# Refining an antibody Fv against glutaredoxin

Target, glutaredoxin: MKPVQIYTTPTCGYCAAAKRLLTSKGVSYAEVDVAAHPARRAEMMERAGGRRTVPQIFIDGQHVGGCDDLYELNETGKLDPMLQD

Starting Fv: VH: QVQLEQSGAEVKKPGSSVKVSCKASGPGRTSGHYSWVRQAPGQGLEWMGRIMIAIGIANYAQKFQGRVTFTADKSTATSYMELRSLKSEDTAVYYCARSPRRKLGGAMDVWGLGTTVTVSS VL: DIVMTQSPLSLPVIPGEPASISCRSSQSLLNDDGDFTLDWYLQKPGQSPQLLIYLNSNRFSGVPDRFSGSGSGTDFTLTISRVEAEDVGVYYCLQSNEYPPYTFGGGTKLEIK

Modelled complex:
């Protein structure tokens, strides 16, 4: 499985949904809490092309987008290939 | 492409509730957001809110907050709009519309045919 | 909520001539991706609305080249270079930013003189 990193906040419903999808695929993701660590929000925005919202998801260092982007990749059969070595 | 099929016309009395369904079919049917938009006779379009079918999270326009509930059945790709405490002013055509957010921003690329709800005593 | 103001309310045109419809927002529609989240819809008589233009200036699939969108910030314009009889209906702008609610303009009725 490729490494996955997700930027979140503790009360974000979309973040919870994105994590549930990743867990259902057997992925162990690295979570970055941007509410607890404000400097990490600036890091997220730089990597996410200026996007300020959570979640922001990275697979093998490549920006996938947010929750709705992740779910769209899954619905169209594109997510599993992105996660596999 | 996604196609949207809405439930049939409804005639309701003031004070009652109405529940309109919107079934999505085709590839990508559970992705993005599904909006509800209404249009009273001779009037403009009014956005009521949206739901992401895949996860069941909804956002409502302030005007409808507390009176409307959106739900979804992910297994059938069907969304529902329930409007409570109906008044004559709620007489309208109710549309569902899909936004494939990633591709088009929030633009609604596919629309249902609409469901006429008539509220009269 | 972002207020959307369309003008004119009614736009009588002669077929073959250009038409322009204005939409103004109460605040900037620039999103985090650098796009303006302003869309244009046409509702022909008796039909559901249909998407014409998304993200200010992108023509939706199947929409004729005579339709174009432009503008920035708070001022947006839909232009029809040569109006045809099938273009009659009510045109709506919509702001569809990442932060609901979405809000429609009041509509512009395009009709043949």
């Amino acid at each position: 499985m490729k490494p996955v990193q997700i930027y979140t906040t503790p009360t974000c419903g979309y973040c919870a949904a994105a994590k549930r999808l990743l867990t259902s695929k057997g992925v162990s993701y690295a979570e970055v809490d941007v509410a607890a660590h404000p400097a990490r929000r600036a890091e997220m925005m730089e990597r996410a092309g200026g996007r300020r919202t959570v979640p922001q998801i990275f697979i093998d260092g490549q920006h996938v987008g947010g929750c709705d982007d992740l779910y769209e990749l899954n619905e169209t059969g594109k997510l599993d290939p992105m996660l596999q070595d | 492409q996604v196609q949207l099929e809405q439930s049939g016309a409804e005639v309701k009395k003031p004070g009652s509730s109405v529940k309109v369904s919107c079934k999505a079919s085709g590839p990508g049917r559970t992705s993005g957001h599904y909006s509800w938009v209404r249009q009273a006779p001779g009037q403009g379009l009014e956005w009521m809110g949206r739901i992401m079918i895949a996860i069941g999270i909804a956002n409502y326009a302030q005007k409808f907050q507390g009176r409307v509930t959106f739900t979804a059945d992910k297994s059938t790709a069907t969304s529902y709009m329930e409007l409570r405490s109906l008044k004559s002013e709620d007489t309208a055509v109710y549309y569902c519309a899909r936004s494939p957010r990633r591709k088009l921003g929030g633009a609604m690329d596919v629309w249902g045919l609409g469901t006429t709800v008539t509220v009269s005593s | 909520d972002i207020v959307m103001t369309q003008s004119p309310l009614s736009l009588p045109v002669i077929p073959g001539e250009p038409a322009s419809i204005s939409c103004r927002s109460s605040q900037s529609l620039l999103n985090d991706d650098g796009d303006f989240t302003l869309d244009w819809y046409l509702q022909k008589p008796g039909q559901s609305p249909q998407l014409l233009i998304y993200l200010n200036s992108n023509r939706f699939s199947g929409v004729p080249d005579r339709f174009s969108g432009s503008g920035s910030g708070t001022d947006f314009t839909l232009t029809i270079s040569r109006v045809e009889a099938e273009d009659v209906g009510v045109y709506y702008c919509l702001q569809s930013n990442e932060y609901p609610p979405y809000t429609f303009g009041g509509g512009t009725k395009l009709e043949i003189k």

The site combines helical residues (Gly13, Tyr14, Ala17, Tyr71 and the acidic Asp68, Asp69, Glu72 and Glu75) with a loop carrying Arg51, Arg52 and Thr53. Antibody residues are prefixed H: (heavy) or L: (light) and numbered sequentially along each chain; target residues have no prefix. All structures and binding effects here come from prediction, not experiment.

## CDR-H2 and the two flanks

The first candidate, H:I55L, changes an isoleucine resting against Tyr14, Ala17 and Tyr71. Predicted affinity decreases, and no reliable binding pose emerges. Leucine is equally large but branches farther from the backbone, so shape probably matters here.

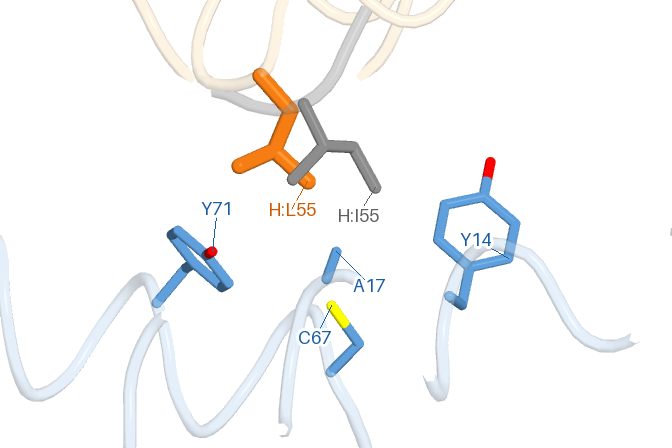
H:I55L near Tyr14, Ala17 and Tyr71, with the old side chain gray, the new one orange and target residues blue. The close-ups each come from a single predicted structure, whose polar contacts are dashed; the discussion ignores those that don't recur across predictions.

H:S31A/L:D32S replaces a serine without stable contacts and an aspartate that touches Arg51 and binds Arg52 through a salt bridge and a backbone hydrogen bond. Predicted affinity is essentially unchanged. H:Ala31 grazes Glu75 and L:Ser32 keeps only Arg51, so the Arg52 bonds may be dispensable or their loss offset.

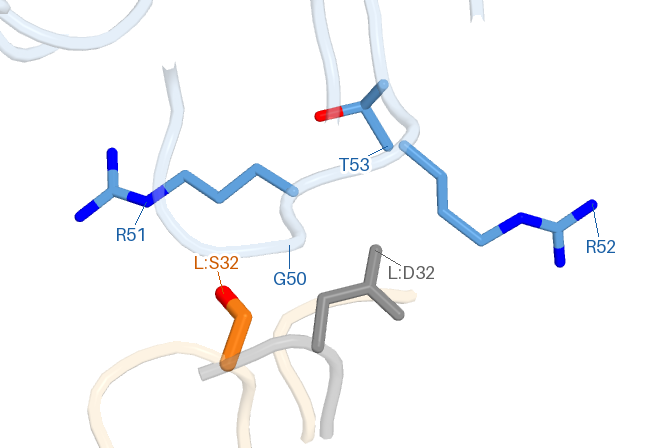
L:D32S beside Arg51 and Arg52.

H:T30I removes a hydroxyl that hydrogen-bonds to Glu75. The candidate is expected to be a stronger binder and becomes the running best. H:Ile30 lies against Glu75 and bonds to it through the backbone, while H:Arg29 and H:Ser31 also gain hydrogen bonds to it. Isoleucine seems to settle the whole loop around this carboxylate.

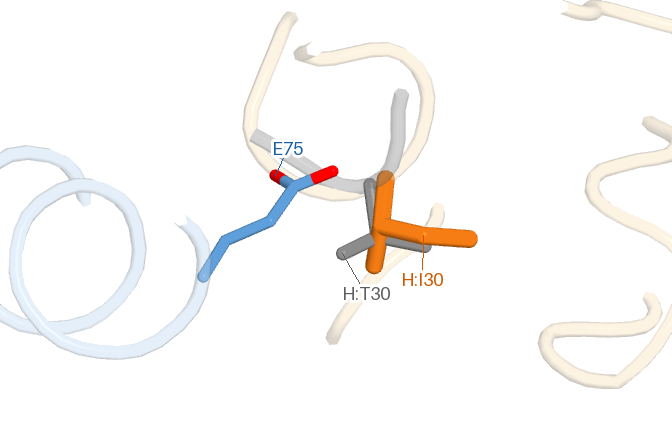
H:T30I beside Glu75.

H:R29D/L:Y99S changes an arginine whose backbone bonds to Glu75 and a tyrosine touching Thr53. Predicted affinity is far lower, and the pose becomes uncertain. Aspartate may be repelled by the acidic helix, though the two effects cannot be separated.

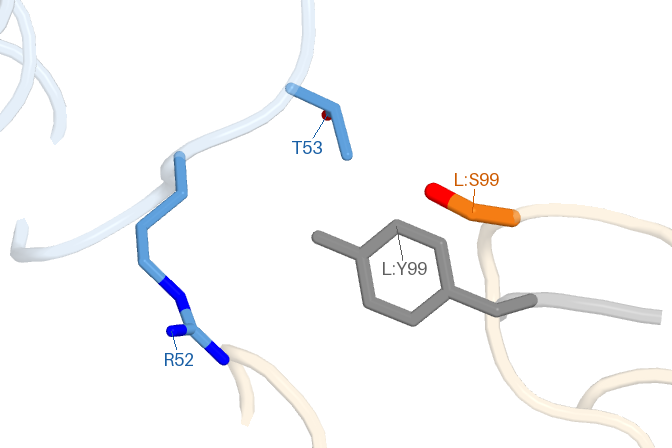
L:Y99S near Arg52 and Thr53.

L:D33Q neutralizes the salt-bridge partner of Arg51. It is predicted to bind more weakly. Glutamine touches Arg51 and hydrogen-bonds to the Gly49 backbone, apparently a poor exchange for charge pairing.

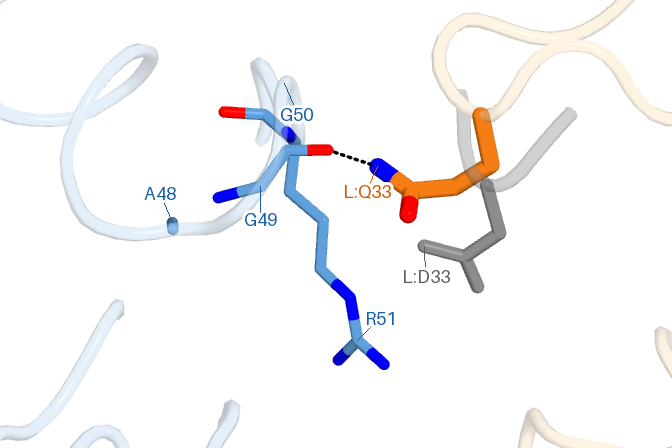
L:D33Q near Gly49 and Arg51.

## CDR-H3 and the neighboring loops

H:I55V/H:R102D shortens the isoleucine against Tyr14, Ala17 and Tyr71 and reverses an arginine that pairs with Asp69 while lying near the like-charged Arg51. Predicted affinity decreases sharply, with no dependable pose. Placing aspartate by Asp69 is a plausible cause, but it is not tested alone.

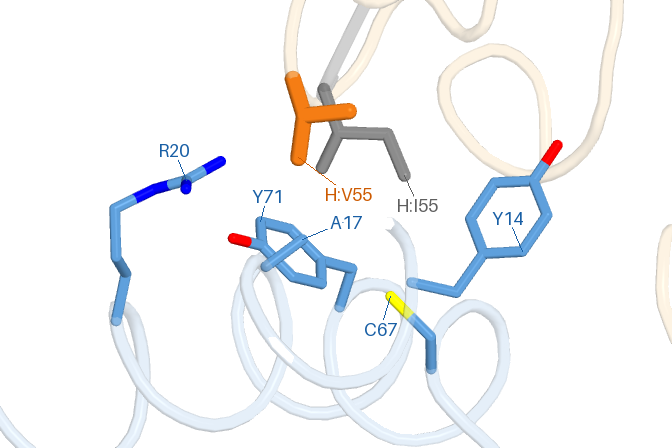
H:I55V near Tyr14, Ala17 and Tyr71.

H:G28A/H:G106Y replaces two glycines, the first bonded to Glu75 through its backbone, the second without lasting contact. Predicted affinity increases, and both substitutions join the running best. H:Ala28 only brushes Glu75 and Thr76, H:Tyr106 hydrogen-bonds to Asp68, and H:Ser31 now meets Tyr71. The added contacts or stiffer loops could be responsible.

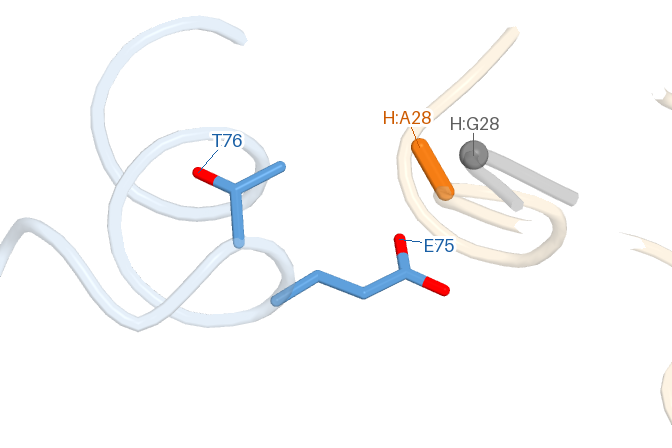
H:G28A beside Glu75 and Thr76.

L:N31D/L:D32S moves a negative charge from the aspartate engaging Arg51 and Arg52 to a neighbor with no stable contact. This candidate is expected to be a weaker binder. L:Ser32 touches both arginines but loses the bonds to Arg52, and L:Asp31 finds no partner, so the relocated charge seems not to compensate.

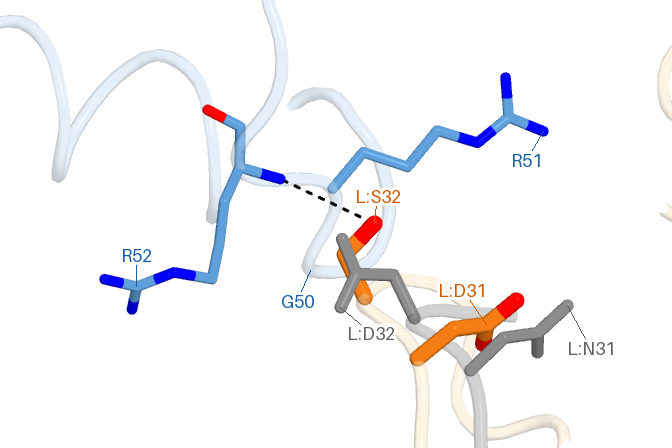
L:N31D/L:D32S near Arg51 and Arg52.

H:I30R puts a positive charge in place of the isoleucine against Glu75. Predicted affinity is lower. A salt bridge to Glu75 forms and H:Met52 reaches Cys67, but the backbone bonds from H:Arg29, H:Arg30 and H:Ser31 to Glu75 disappear, as does the H:Ser31 contact with Tyr71. The loop's fit appears worth more than an ion pair.

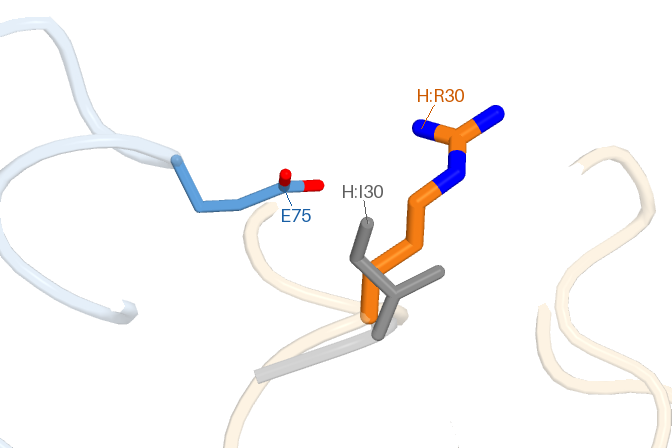
H:I30R beside Glu75.

## Around Tyr14 and Asp68

H:N59F/L:D33I replaces an asparagine hydrogen-bonded to Tyr14 and the aspartate paired with Arg51. It is predicted to bind much more weakly. Both hydrophobic side chains still touch those partners, but cannot reproduce the polar bonds, which probably explains the drop. L:Asp32 also loses Arg51.

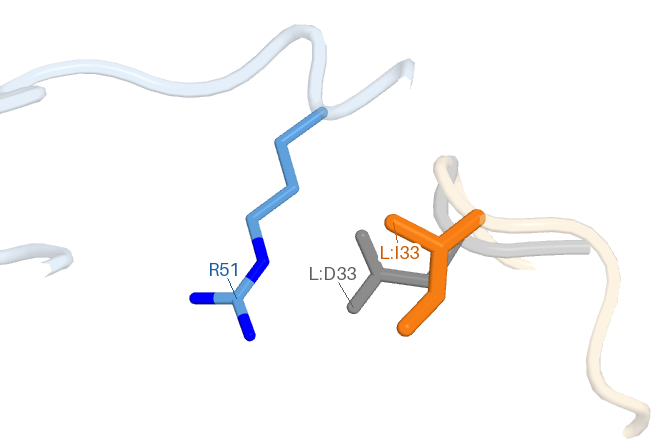
L:D33I beside Arg51, with the old binder superimposed on the new pose.

H:H33Y/H:Y106S changes a histidine against Tyr14 and the tyrosine bonded to Asp68. Predicted affinity holds about level, and neither is kept. H:Ser106 has no stable contact, but H:Tyr33 touches both Tyr14 and Asp68, perhaps balancing the loss.

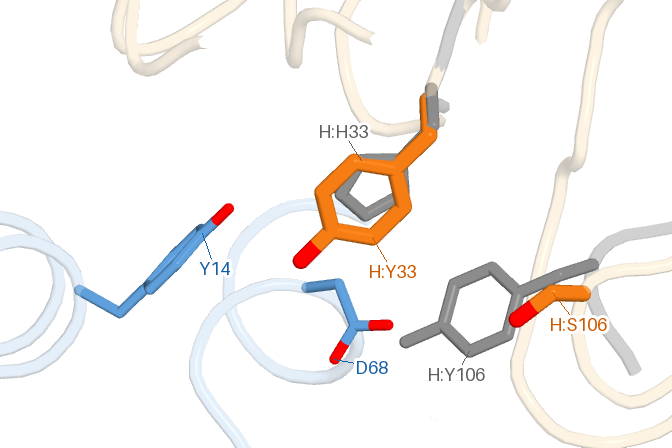
H:H33Y/H:Y106S near Tyr14 and Asp68.

H:I55V/H:I57F alters the isoleucine against Tyr14, Ala17 and Tyr71 and the one covering Gly13 and Tyr14. Predicted affinity decreases. Both new residues keep the same partners, so contacts offer no explanation; phenylalanine may be too bulky so close to the helix.

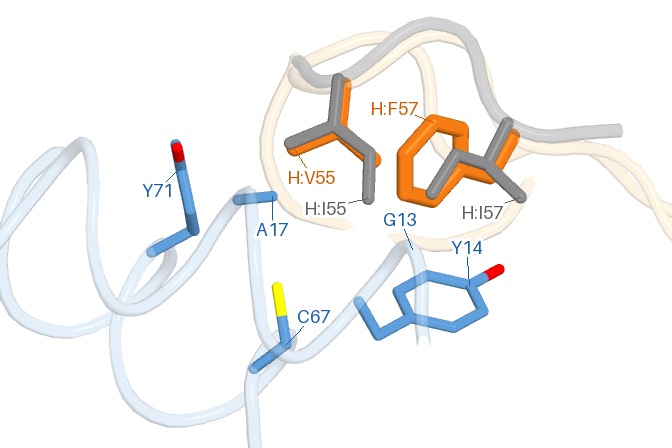
H:I55V/H:I57F near Gly13, Tyr14, Ala17 and Tyr71.

H:S31V/H:Y106R replaces a serine that touches Tyr71 and Glu72 and hydrogen-bonds to Glu75, along with the tyrosine bonded to Asp68. Predicted affinity barely moves, leaving the running best in place. H:Arg106 forms a salt bridge with Asp68, but H:Val31 loses Tyr71 and the loop's hydrogen bonds to Glu75 from H:Arg29 through H:Val31 vanish. Gain and loss may cancel.

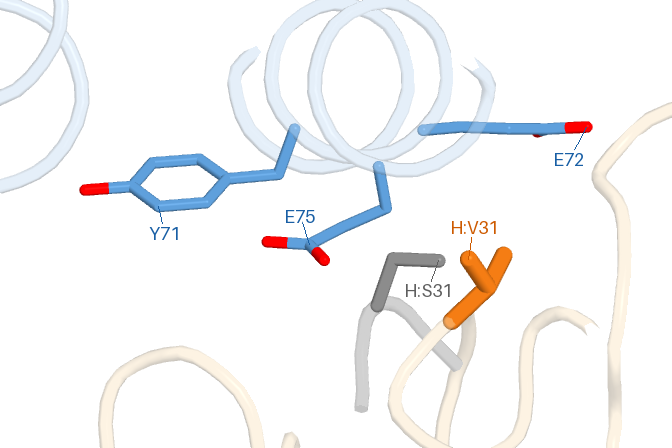
H:S31V near Tyr71, Glu72 and Glu75.

## The light-chain edge and the acidic helix

L:N31D now appears alone, changing an asparagine that has no stable target contact. Predicted affinity is lower. Aspartate makes none either, leaving the result unexplained by contacts, but this substitution could account for the earlier decline with L:N31D/L:D32S.

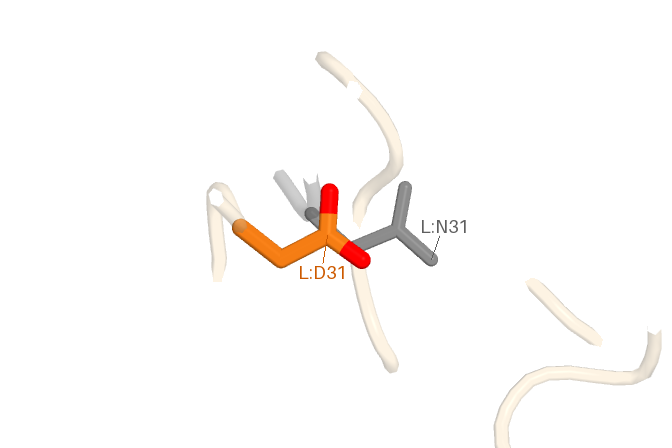
L:N31D, with no target residue close enough to draw.

H:I55V/L:Y99D trims the isoleucine against Tyr14, Ala17 and Tyr71 and replaces the tyrosine on Thr53. The candidate is predicted to bind more tightly and becomes the running best. Valine keeps those partners, H:Met52 gains Tyr14, and L:Asp99 has no stable contact. Neither substitution earns sole credit, but valine is evidently tolerated and the Thr53 contact looks dispensable. That points toward H:R102D, H:I57F and H:R29D as the likelier causes of the earlier losses.

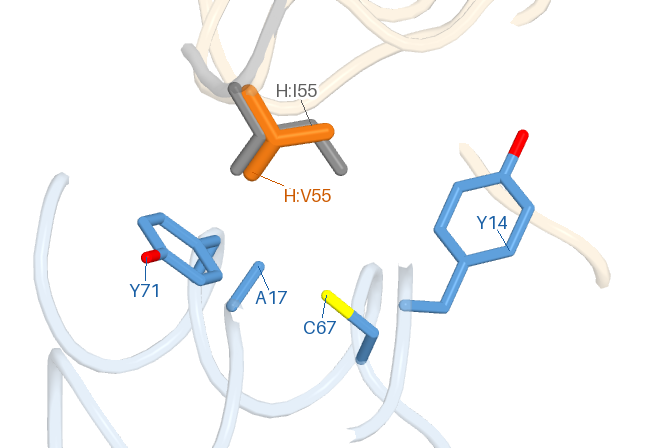
H:I55V near Tyr14, Ala17 and Tyr71.

H:Y106E exchanges the tyrosine bonded to Asp68 for an acid. Predicted affinity is far lower. Glutamate makes no lasting contact. H:Arg101 and H:Arg102 gain salt bridges to Asp68 and Glu72, respectively, but H:Ser31 loses Tyr71 and H:His33 loses Tyr14. Since serine and arginine were tolerated here in paired substitutions, repulsion by Asp68 is the likely problem.

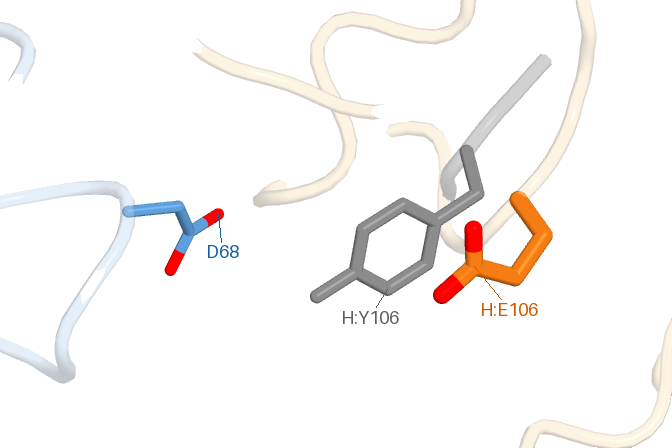
H:Y106E near Asp68.

H:R29N/H:R102W removes two arginines, one bonded to Glu75 through its backbone, the other now against Arg51. This is expected to be a weaker binder. H:Asn29 retains the backbone bond, H:Trp102 hydrogen-bonds to Glu72, and H:Arg101 pairs with Asp68. These contacts do not explain the decline; less positive charge facing an acidic surface might.

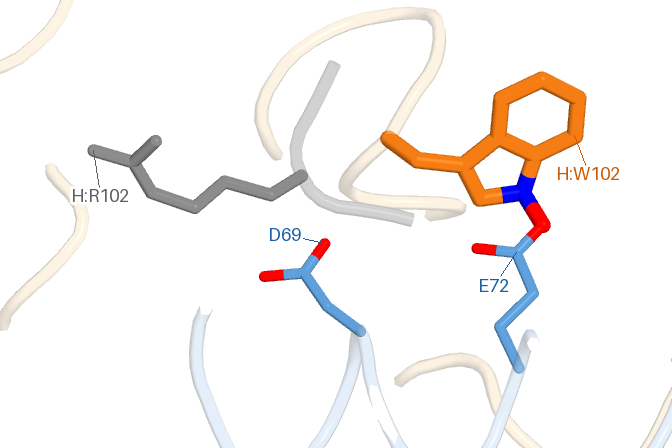
H:R102W near Asp69 and Glu72, with the old binder superimposed on the new pose.

H:S31A/H:L104G shrinks the serine contacting Tyr71, Glu72 and Glu75 and a leucine with no stable contact. Predicted affinity increases, and both are kept. H:Ala31 fits against the same residues and preserves the backbone bond to Glu75, so the hydroxyl appears unnecessary. H:Gly104 makes no contact but may let CDR-H3 rearrange: H:Arg102 leaves Arg51, although H:Arg101 approaches it and leaves Glu72. The individual contributions remain unresolved.

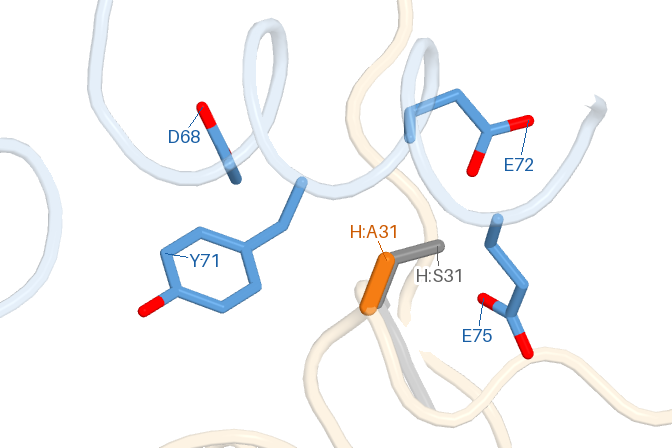
H:S31A near Tyr71, Glu72 and Glu75.

## What this glutaredoxin site favors

That last candidate is the best overall, carrying H:G28A/H:T30I/H:S31A/H:I55V/H:L104G/H:G106Y/L:Y99D. Its modelled interface is confident, and its predicted affinity is far higher than that of the starting Fv.

Final Fv: VH: QVQLEQSGAEVKKPGSSVKVSCKASGPARIAGHYSWVRQAPGQGLEWMGRIMIAVGIANYAQKFQGRVTFTADKSTATSYMELRSLKSEDTAVYYCARSPRRKGGYAMDVWGLGTTVTVSS VL: DIVMTQSPLSLPVIPGEPASISCRSSQSLLNDDGDFTLDWYLQKPGQSPQLLIYLNSNRFSGVPDRFSGSGSGTDFTLTISRVEAEDVGVYYCLQSNEDPPYTFGGGTKLEIK

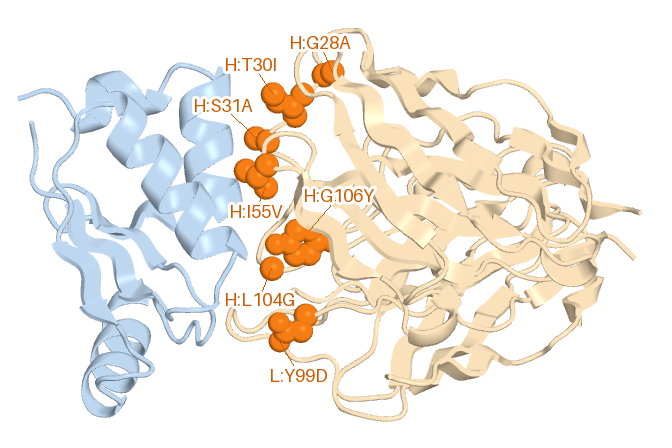
The final complex, with the target pale blue, the antibody pale orange and side chains that differ from the start as orange spheres.

On the Gly13, Tyr14, Ala17 and Tyr71 surface, the predictions favor closely fitting nonpolar side chains: H:Met52, H:Ala54, valine or isoleucine at H:55, and H:Ile57, with H:Asn59 hydrogen-bonding to Tyr14. At Glu75 they favor backbone hydrogen bonds from H:Ile30 and a small H:Ala31.

Elsewhere they favor complementary charges and hydrogen-bond donors. H:Arg29 pairs with Glu72, H:Arg101 with Asp69, and H:Tyr106 bonds to Asp68. On the basic loop, L:Asp33 pairs with Arg51 and L:Asp32 with Arg52, the evidence being firmer for L:Asp33.

The predictions argue against leucine at H:55, arginine at H:30, aspartate at L:31, loss of the L:33 charge and glutamate at H:106. Less certainly, they discourage acids at H:29 and H:102 and phenylalanine at H:57. A new salt bridge is a poor bargain here when it costs the surrounding loop its fit.